# Reshaping a minibinder for a Methanotrichaceae TIR domain-containing protein

The target, a TIR domain-containing protein from Methanotrichaceae, possibly one domain of it: MITKVYITHSEEDEPLARELAEALWRVGLESFVAIYRRARGISPGERVRFGIRHCDCVIALLTLDGVVSPRVNQEIGFAAGIDQLVIPLLEKEAELPVMIRHLKPITFSREGYSDALGEVILNMRDLTDLEWLKIKCPLCGEEMTQYLPPQELVERAVLAGTGLDTICTYCESALTLDPRTFKPIH

The starting design, a 64-residue minibinder: MTVEERAERFARVMKRNLVLWGYLDDPATPLNLYRDEDGVFRSRDLPRAFRVEGDKAILPDALR

The site on the target includes the stretch from Thr145 to Pro150 and another from Asp165 to Glu172, along with Trp132 and the acidic Glu131 and Glu142. The binder meets it with its first helix, its fourth strand and nearby loops. All structures and outcomes here are computed, not measured.

1. The first candidate changes alanine 57 to leucine in the fourth strand and proline 60 to methionine in the following loop. The alanine's backbone hydrogen-bonds to the target's Tyr170, while the proline has no lasting contact. Predicted binding is better than at the start, so both changes stay. The backbone bond persists and the methionine finds no steady partner, leaving the gain unexplained by these contacts.

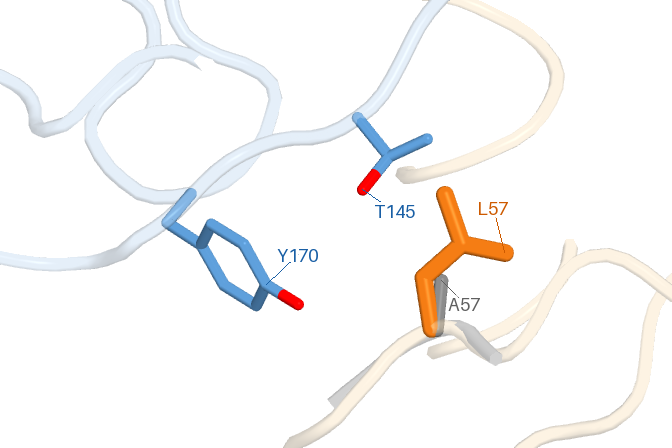
Alanine 57 to leucine near Thr145 and Tyr170, with the old side chain gray, the new one orange and target residues blue. Throughout, dashed lines are the polar contacts of just the one model drawn; the text counts only contacts that most of the models share.

2. Next come phenylalanine 10 to lysine and leucine 59 to lysine. The phenylalanine, in the first helix, rests against the target's Thr169 and Tyr170, and the strand leucine against its Thr145. The modelled grip is far looser, and the candidate is dropped. No reliable bound arrangement emerges. Putting charges where nonpolar side chains were packed is probably costly, though either change could be responsible.

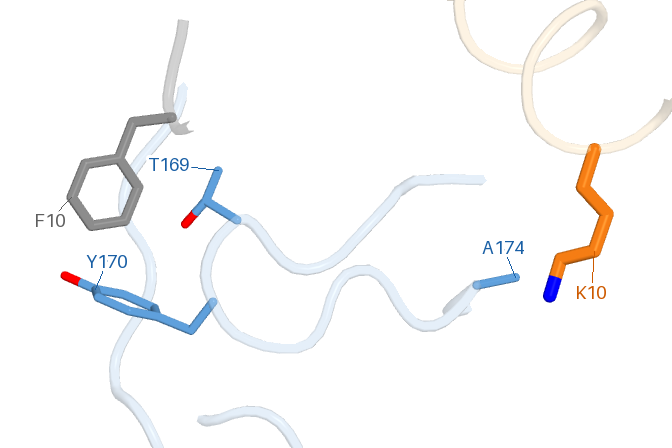
Phenylalanine 10 to lysine, overlaid on the earlier pose, with the target's Thr169, Tyr170 and Ala174.

3. This candidate changes arginine 9 to lysine and aspartate 61 to lysine. The helix arginine forms a salt bridge with the target's Glu172, and the loop aspartate sits near the like-charged Glu131. Binding is expected to hold steady, so neither is adopted. The binder's Lys9 hydrogen-bonds to the target's Tyr170 backbone, and Lys61 leans on its Trp132. The binder's Arg16 picks up the salt bridge, perhaps compensating.

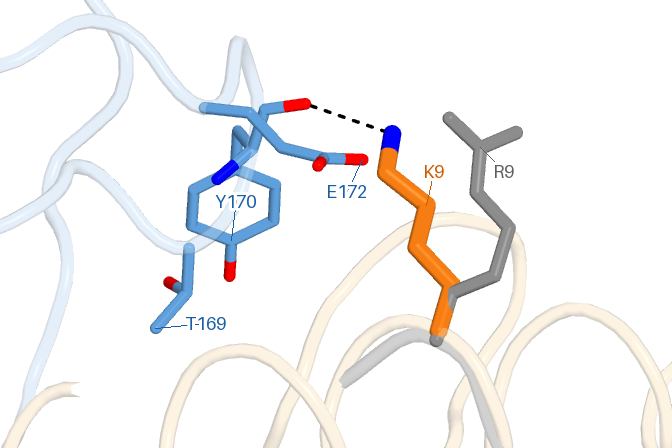
Arginine 9 to lysine beside the target's Thr169, Tyr170 and Glu172.

4. Leucine 20 to lysine is a single change in the first helix, where the leucine touches the target's Ile167. Against the best design so far, predicted binding is worse, and the leucine stays. Lysine still reaches that isoleucine, but a charged tip probably makes a poor neighbor for its hydrocarbon side chain.

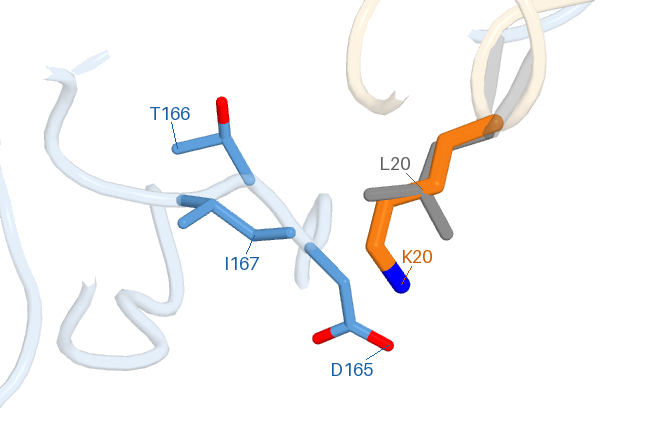
Leucine 20 to lysine beside the target's Asp165, Thr166 and Ile167.

5. Arginine 48 to isoleucine alters a loop residue that pairs with the target's Glu131 and lies against its Tyr147. The computed grip is tighter, and the change is kept. Isoleucine only grazes the tyrosine, but the binder's Ala49 gains a backbone hydrogen bond to it and Met14 now packs against it. Settling around this tyrosine may be worth more than the lost salt bridge.

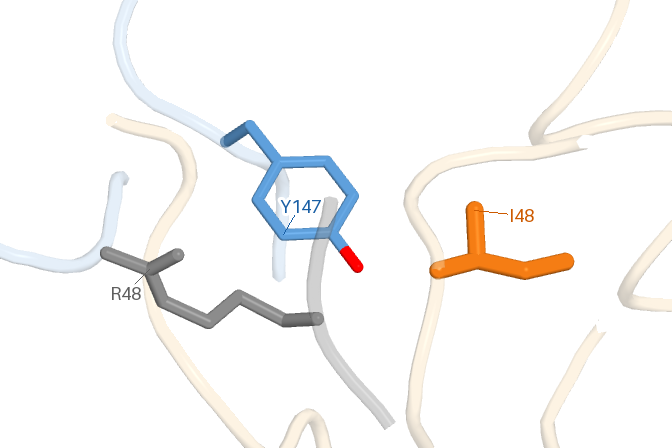
Arginine 48 to isoleucine near the target's Tyr147, with the old binder overlaid on the new pose.

6. Now the changes are tryptophan 21 to histidine and methionine 60 to leucine. The helix tryptophan spreads across the target's Leu133, Gln146, Leu148, Pro149, Leu153 and Thr166 and hydrogen-bonds to its Asp165 backbone. The methionine brushes the target's Trp132 and Tyr147. Predicted binding improves, and both carry forward. Histidine keeps the hydrogen bond and the packing on Pro149 and Leu153, while the new leucine bonds to Tyr147 through its backbone. That bond may offset the smaller ring's lost contacts, but neither change is tested alone.

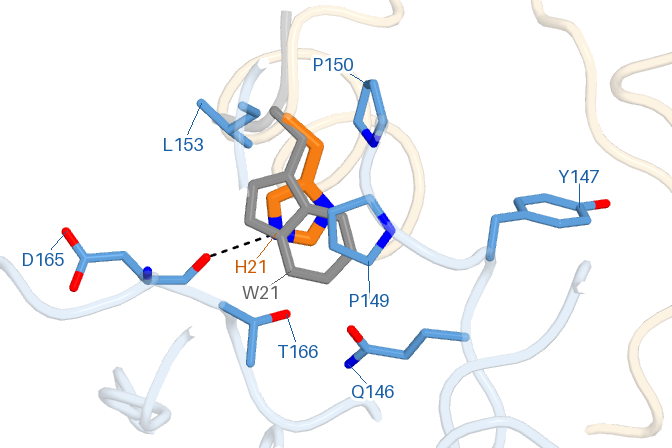
Tryptophan 21 to histidine among target residues including Pro149, Leu153 and Asp165.

7. This candidate changes lysine 56 to proline and leucine 63 to isoleucine. The strand lysine pairs with the target's Glu142 and touches its Tyr170, while the loop leucine rests on its Tyr147. Binding is predicted to be far worse, so both are discarded. The salt bridge disappears, the isoleucine shifts to the target's Trp132, and the binder's Ala49 loses its backbone bond. Proline, which lacks a backbone NH, may distort the strand.

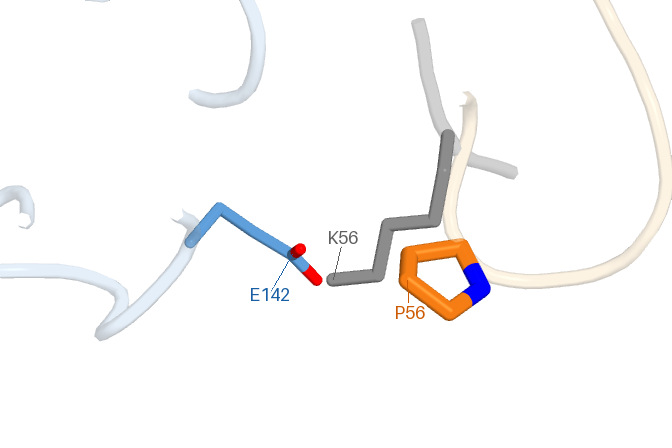
Lysine 56 to proline near the target's Glu142, with the old binder overlaid on the new pose.

8. Lysine 56 to methionine comes with aspartate 61 to leucine. The lysine again starts out against the target's Glu142 and Tyr170, and the aspartate against its Trp132, close to Glu131. The modelled grip is no tighter or looser, and neither is kept. Methionine only skims Tyr170, while leucine packs against Glu131 and Trp132. Either the salt bridge matters little, or removing the like charge balances its loss.

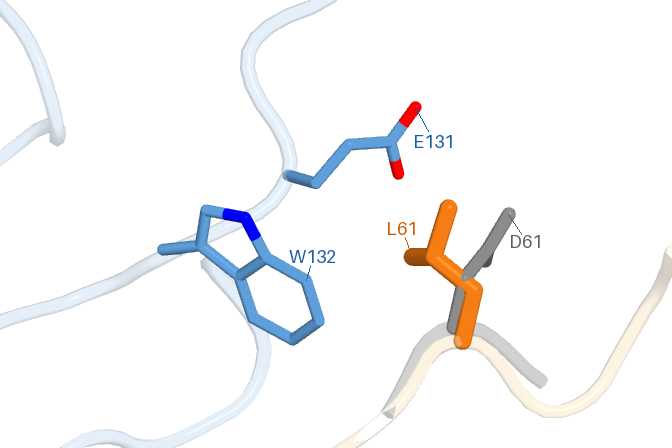
Aspartate 61 to leucine beside the target's Glu131 and Trp132.

9. Leucine 20 to phenylalanine enlarges a helix side chain that now touches the target's Thr166 and Ile167. Expected binding is sharply reduced, so leucine remains. The ring keeps both contacts and adds the target's Asp165. More contact need not mean a better fit, and the rigid ring may be too bulky here.

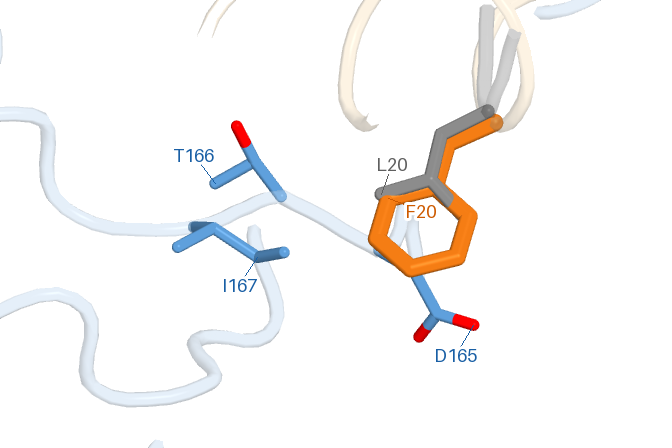
Leucine 20 to phenylalanine against the target's Asp165, Thr166 and Ile167.

10. Aspartate 61 to proline replaces the loop acid that lies on the target's Trp132, near its Glu131. Predicted binding is equivalent, and the change is set aside. Proline keeps the tryptophan contact and removes the like charge, suggesting that this repulsion costs little.

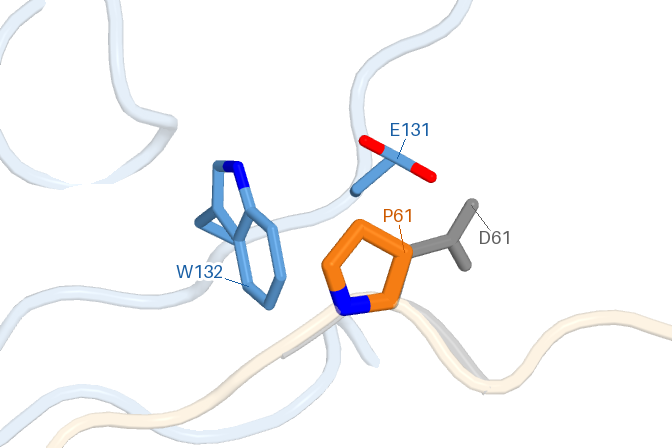
Aspartate 61 to proline beside the target's Glu131 and Trp132.

11. Here the changes are lysine 56 to tryptophan and leucine 63 to phenylalanine. The lysine contacts the target's Glu142 and Tyr170, and the leucine its Tyr147. The computed grip is about the same, so the design stands. Tryptophan packs against both of the lysine's partners, while phenylalanine makes no lasting contact. Neither the salt bridge nor the leucine's packing looks essential.

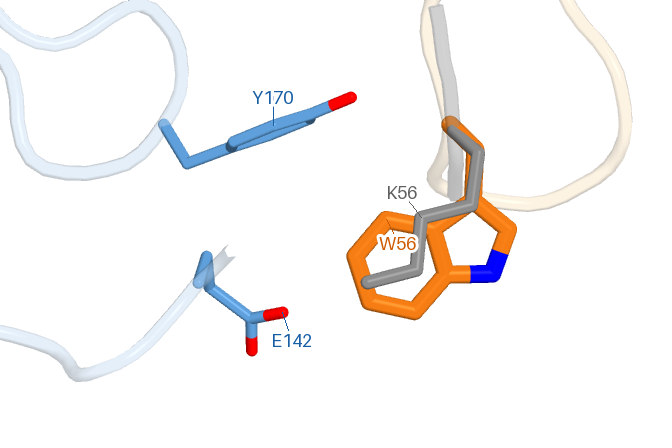
Lysine 56 to tryptophan near the target's Glu142 and Tyr170.

12. Leucine 20 to phenylalanine is now paired with leucine 63 to methionine. The first leucine touches the target's Thr166 and Ile167, the second its Tyr147. Binding is predicted to weaken, and the pair is dropped. The ring meets the target's Asp165 and Ile167, methionine has no steady partner, and the binder's Arg9 loses its hydrogen bond. Given its result alone, phenylalanine is the likelier cause.

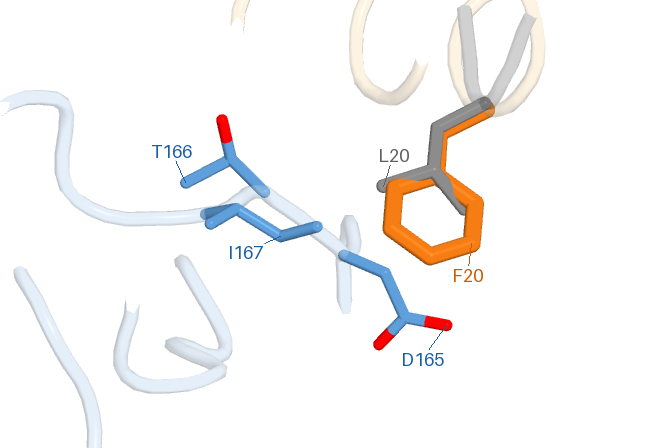
Leucine 20 to phenylalanine in this candidate, with the target's Asp165, Thr166 and Ile167.

13. This candidate changes asparagine 17 to valine and alanine 62 to tyrosine. The helix asparagine hydrogen-bonds to the target's Thr166 and Ile167 backbone, while the loop alanine grazes its Tyr147. Predicted binding matches the best design so far, which is retained. Valine packs against the target's Gln146 and Ile167, perhaps making up for the lost bonds, and the new tyrosine makes only glancing contact.

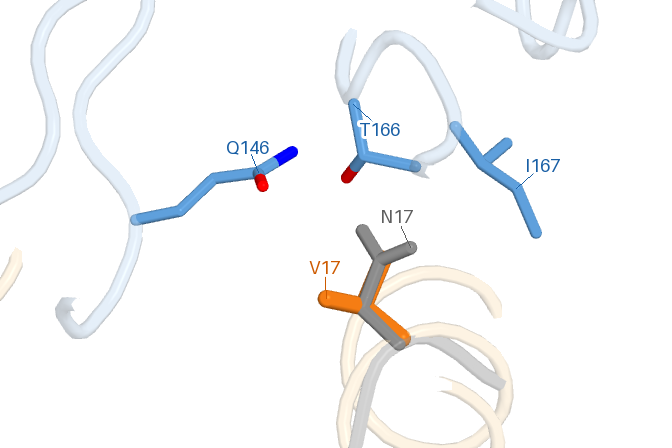
Asparagine 17 to valine near the target's Gln146, Thr166 and Ile167.

14. Arginine 9 to glutamate joins lysine 56 to proline. The old residues pair with the target's Glu172 and Glu142, respectively, and both contact its Tyr170. The modelled grip is much looser, and neither change is kept. Both positions lose steady contact, and the binder's Ala49, Leu57 and Leu60 lose their backbone bonds to the target. Glutamate probably repels Glu172, and proline may again disturb the strand.

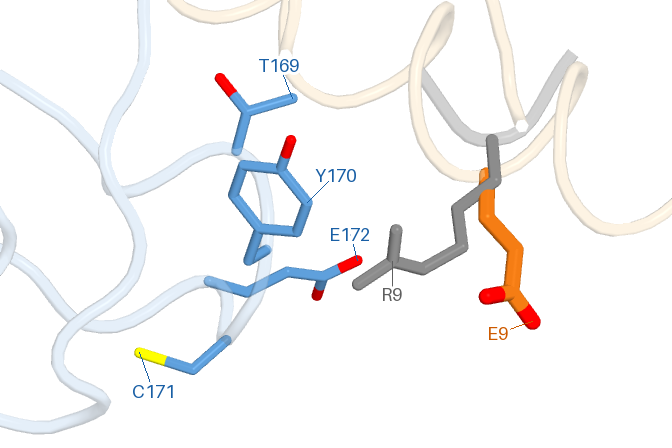
Arginine 9 to glutamate near the target's Thr169, Tyr170, Cys171 and Glu172.

15. Two loop positions change, alanine 49 to leucine and alanine 62 to aspartate. The first bonds through its backbone to the target's Tyr147, and the second just brushes it. Expected binding is reduced, so both alanines stay. The backbone bond survives, while aspartate makes no steady contact. These small differences don't clearly explain the loss.

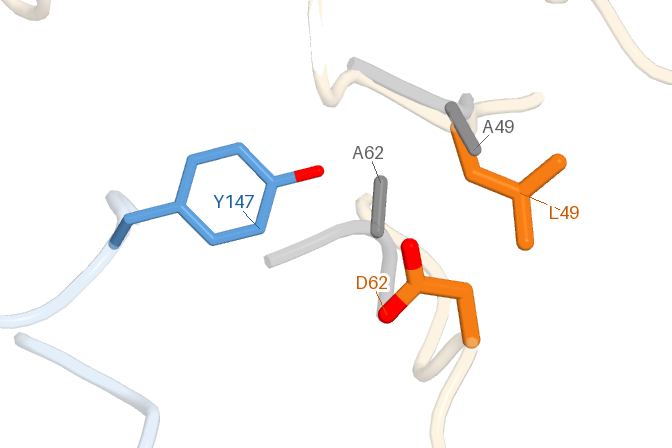
Alanine 49 to leucine and alanine 62 to aspartate around the target's Tyr147.

16. Leucine 20 to isoleucine comes with lysine 56 to arginine. The leucine touches the target's Thr166 and Ile167, and the lysine its Glu142 and Tyr170. Predicted binding is equivalent, and neither is adopted. Isoleucine packs against the target's Asp165 and Ile167, while arginine keeps the lysine's contacts and adds a bond to the target's Glu143 backbone. Both changes preserve the original chemistry, which probably explains the tie.

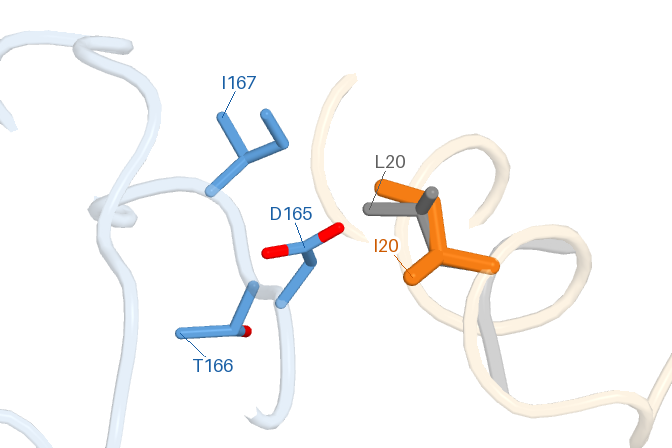
Leucine 20 to isoleucine beside the target's Asp165, Thr166 and Ile167.

The overall best is candidate 6, with His21, Ile48, Leu57 and Leu60. Its modelled interface is confident, and it is predicted to bind far better than the start.

Its sequence: MTVEERAERFARVMKRNLVLHGYLDDPATPLNLYRDEDGVFRSRDLPIAFRVEGDKLILLDALR

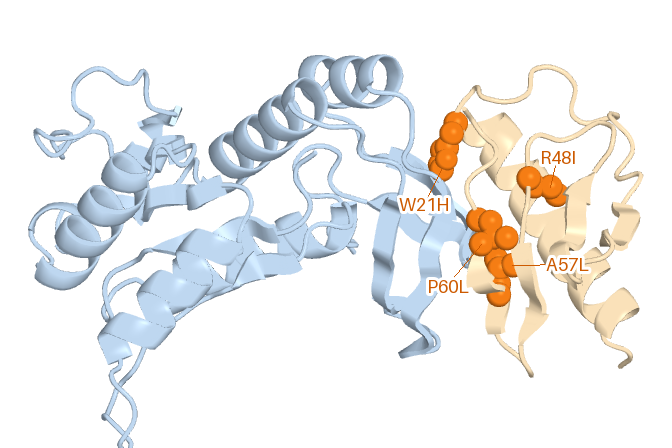
The final complex, with the target pale blue, the binder pale orange and side chains that differ from the start as orange spheres.

For this target, the predictions favor nonpolar packing backed by backbone hydrogen bonds. The binder's Phe10 covers the target's Thr169 and Tyr170, and its Leu59 lies against the target's Trp132 and Thr145 through Tyr147. Binder position 20 seems to want a medium-sized aliphatic side chain against the target's Ile167. Histidine suffices at 21, and isoleucine is favored over arginine at 48. Backbone bonds run from binder positions 49 and 60 to the target's Tyr147, and from 57 to its Tyr170.

A positive charge at binder position 9 appears to suit the area around the target's Glu172, while position 61 accepts varied side chains, as does 56 apart from proline. The predictions argue against lysine or phenylalanine at 20. They also disfavor changes seen only in combination: proline at 56, glutamate at 9, lysines at 10 and 59, and leucine at 49 with aspartate at 62.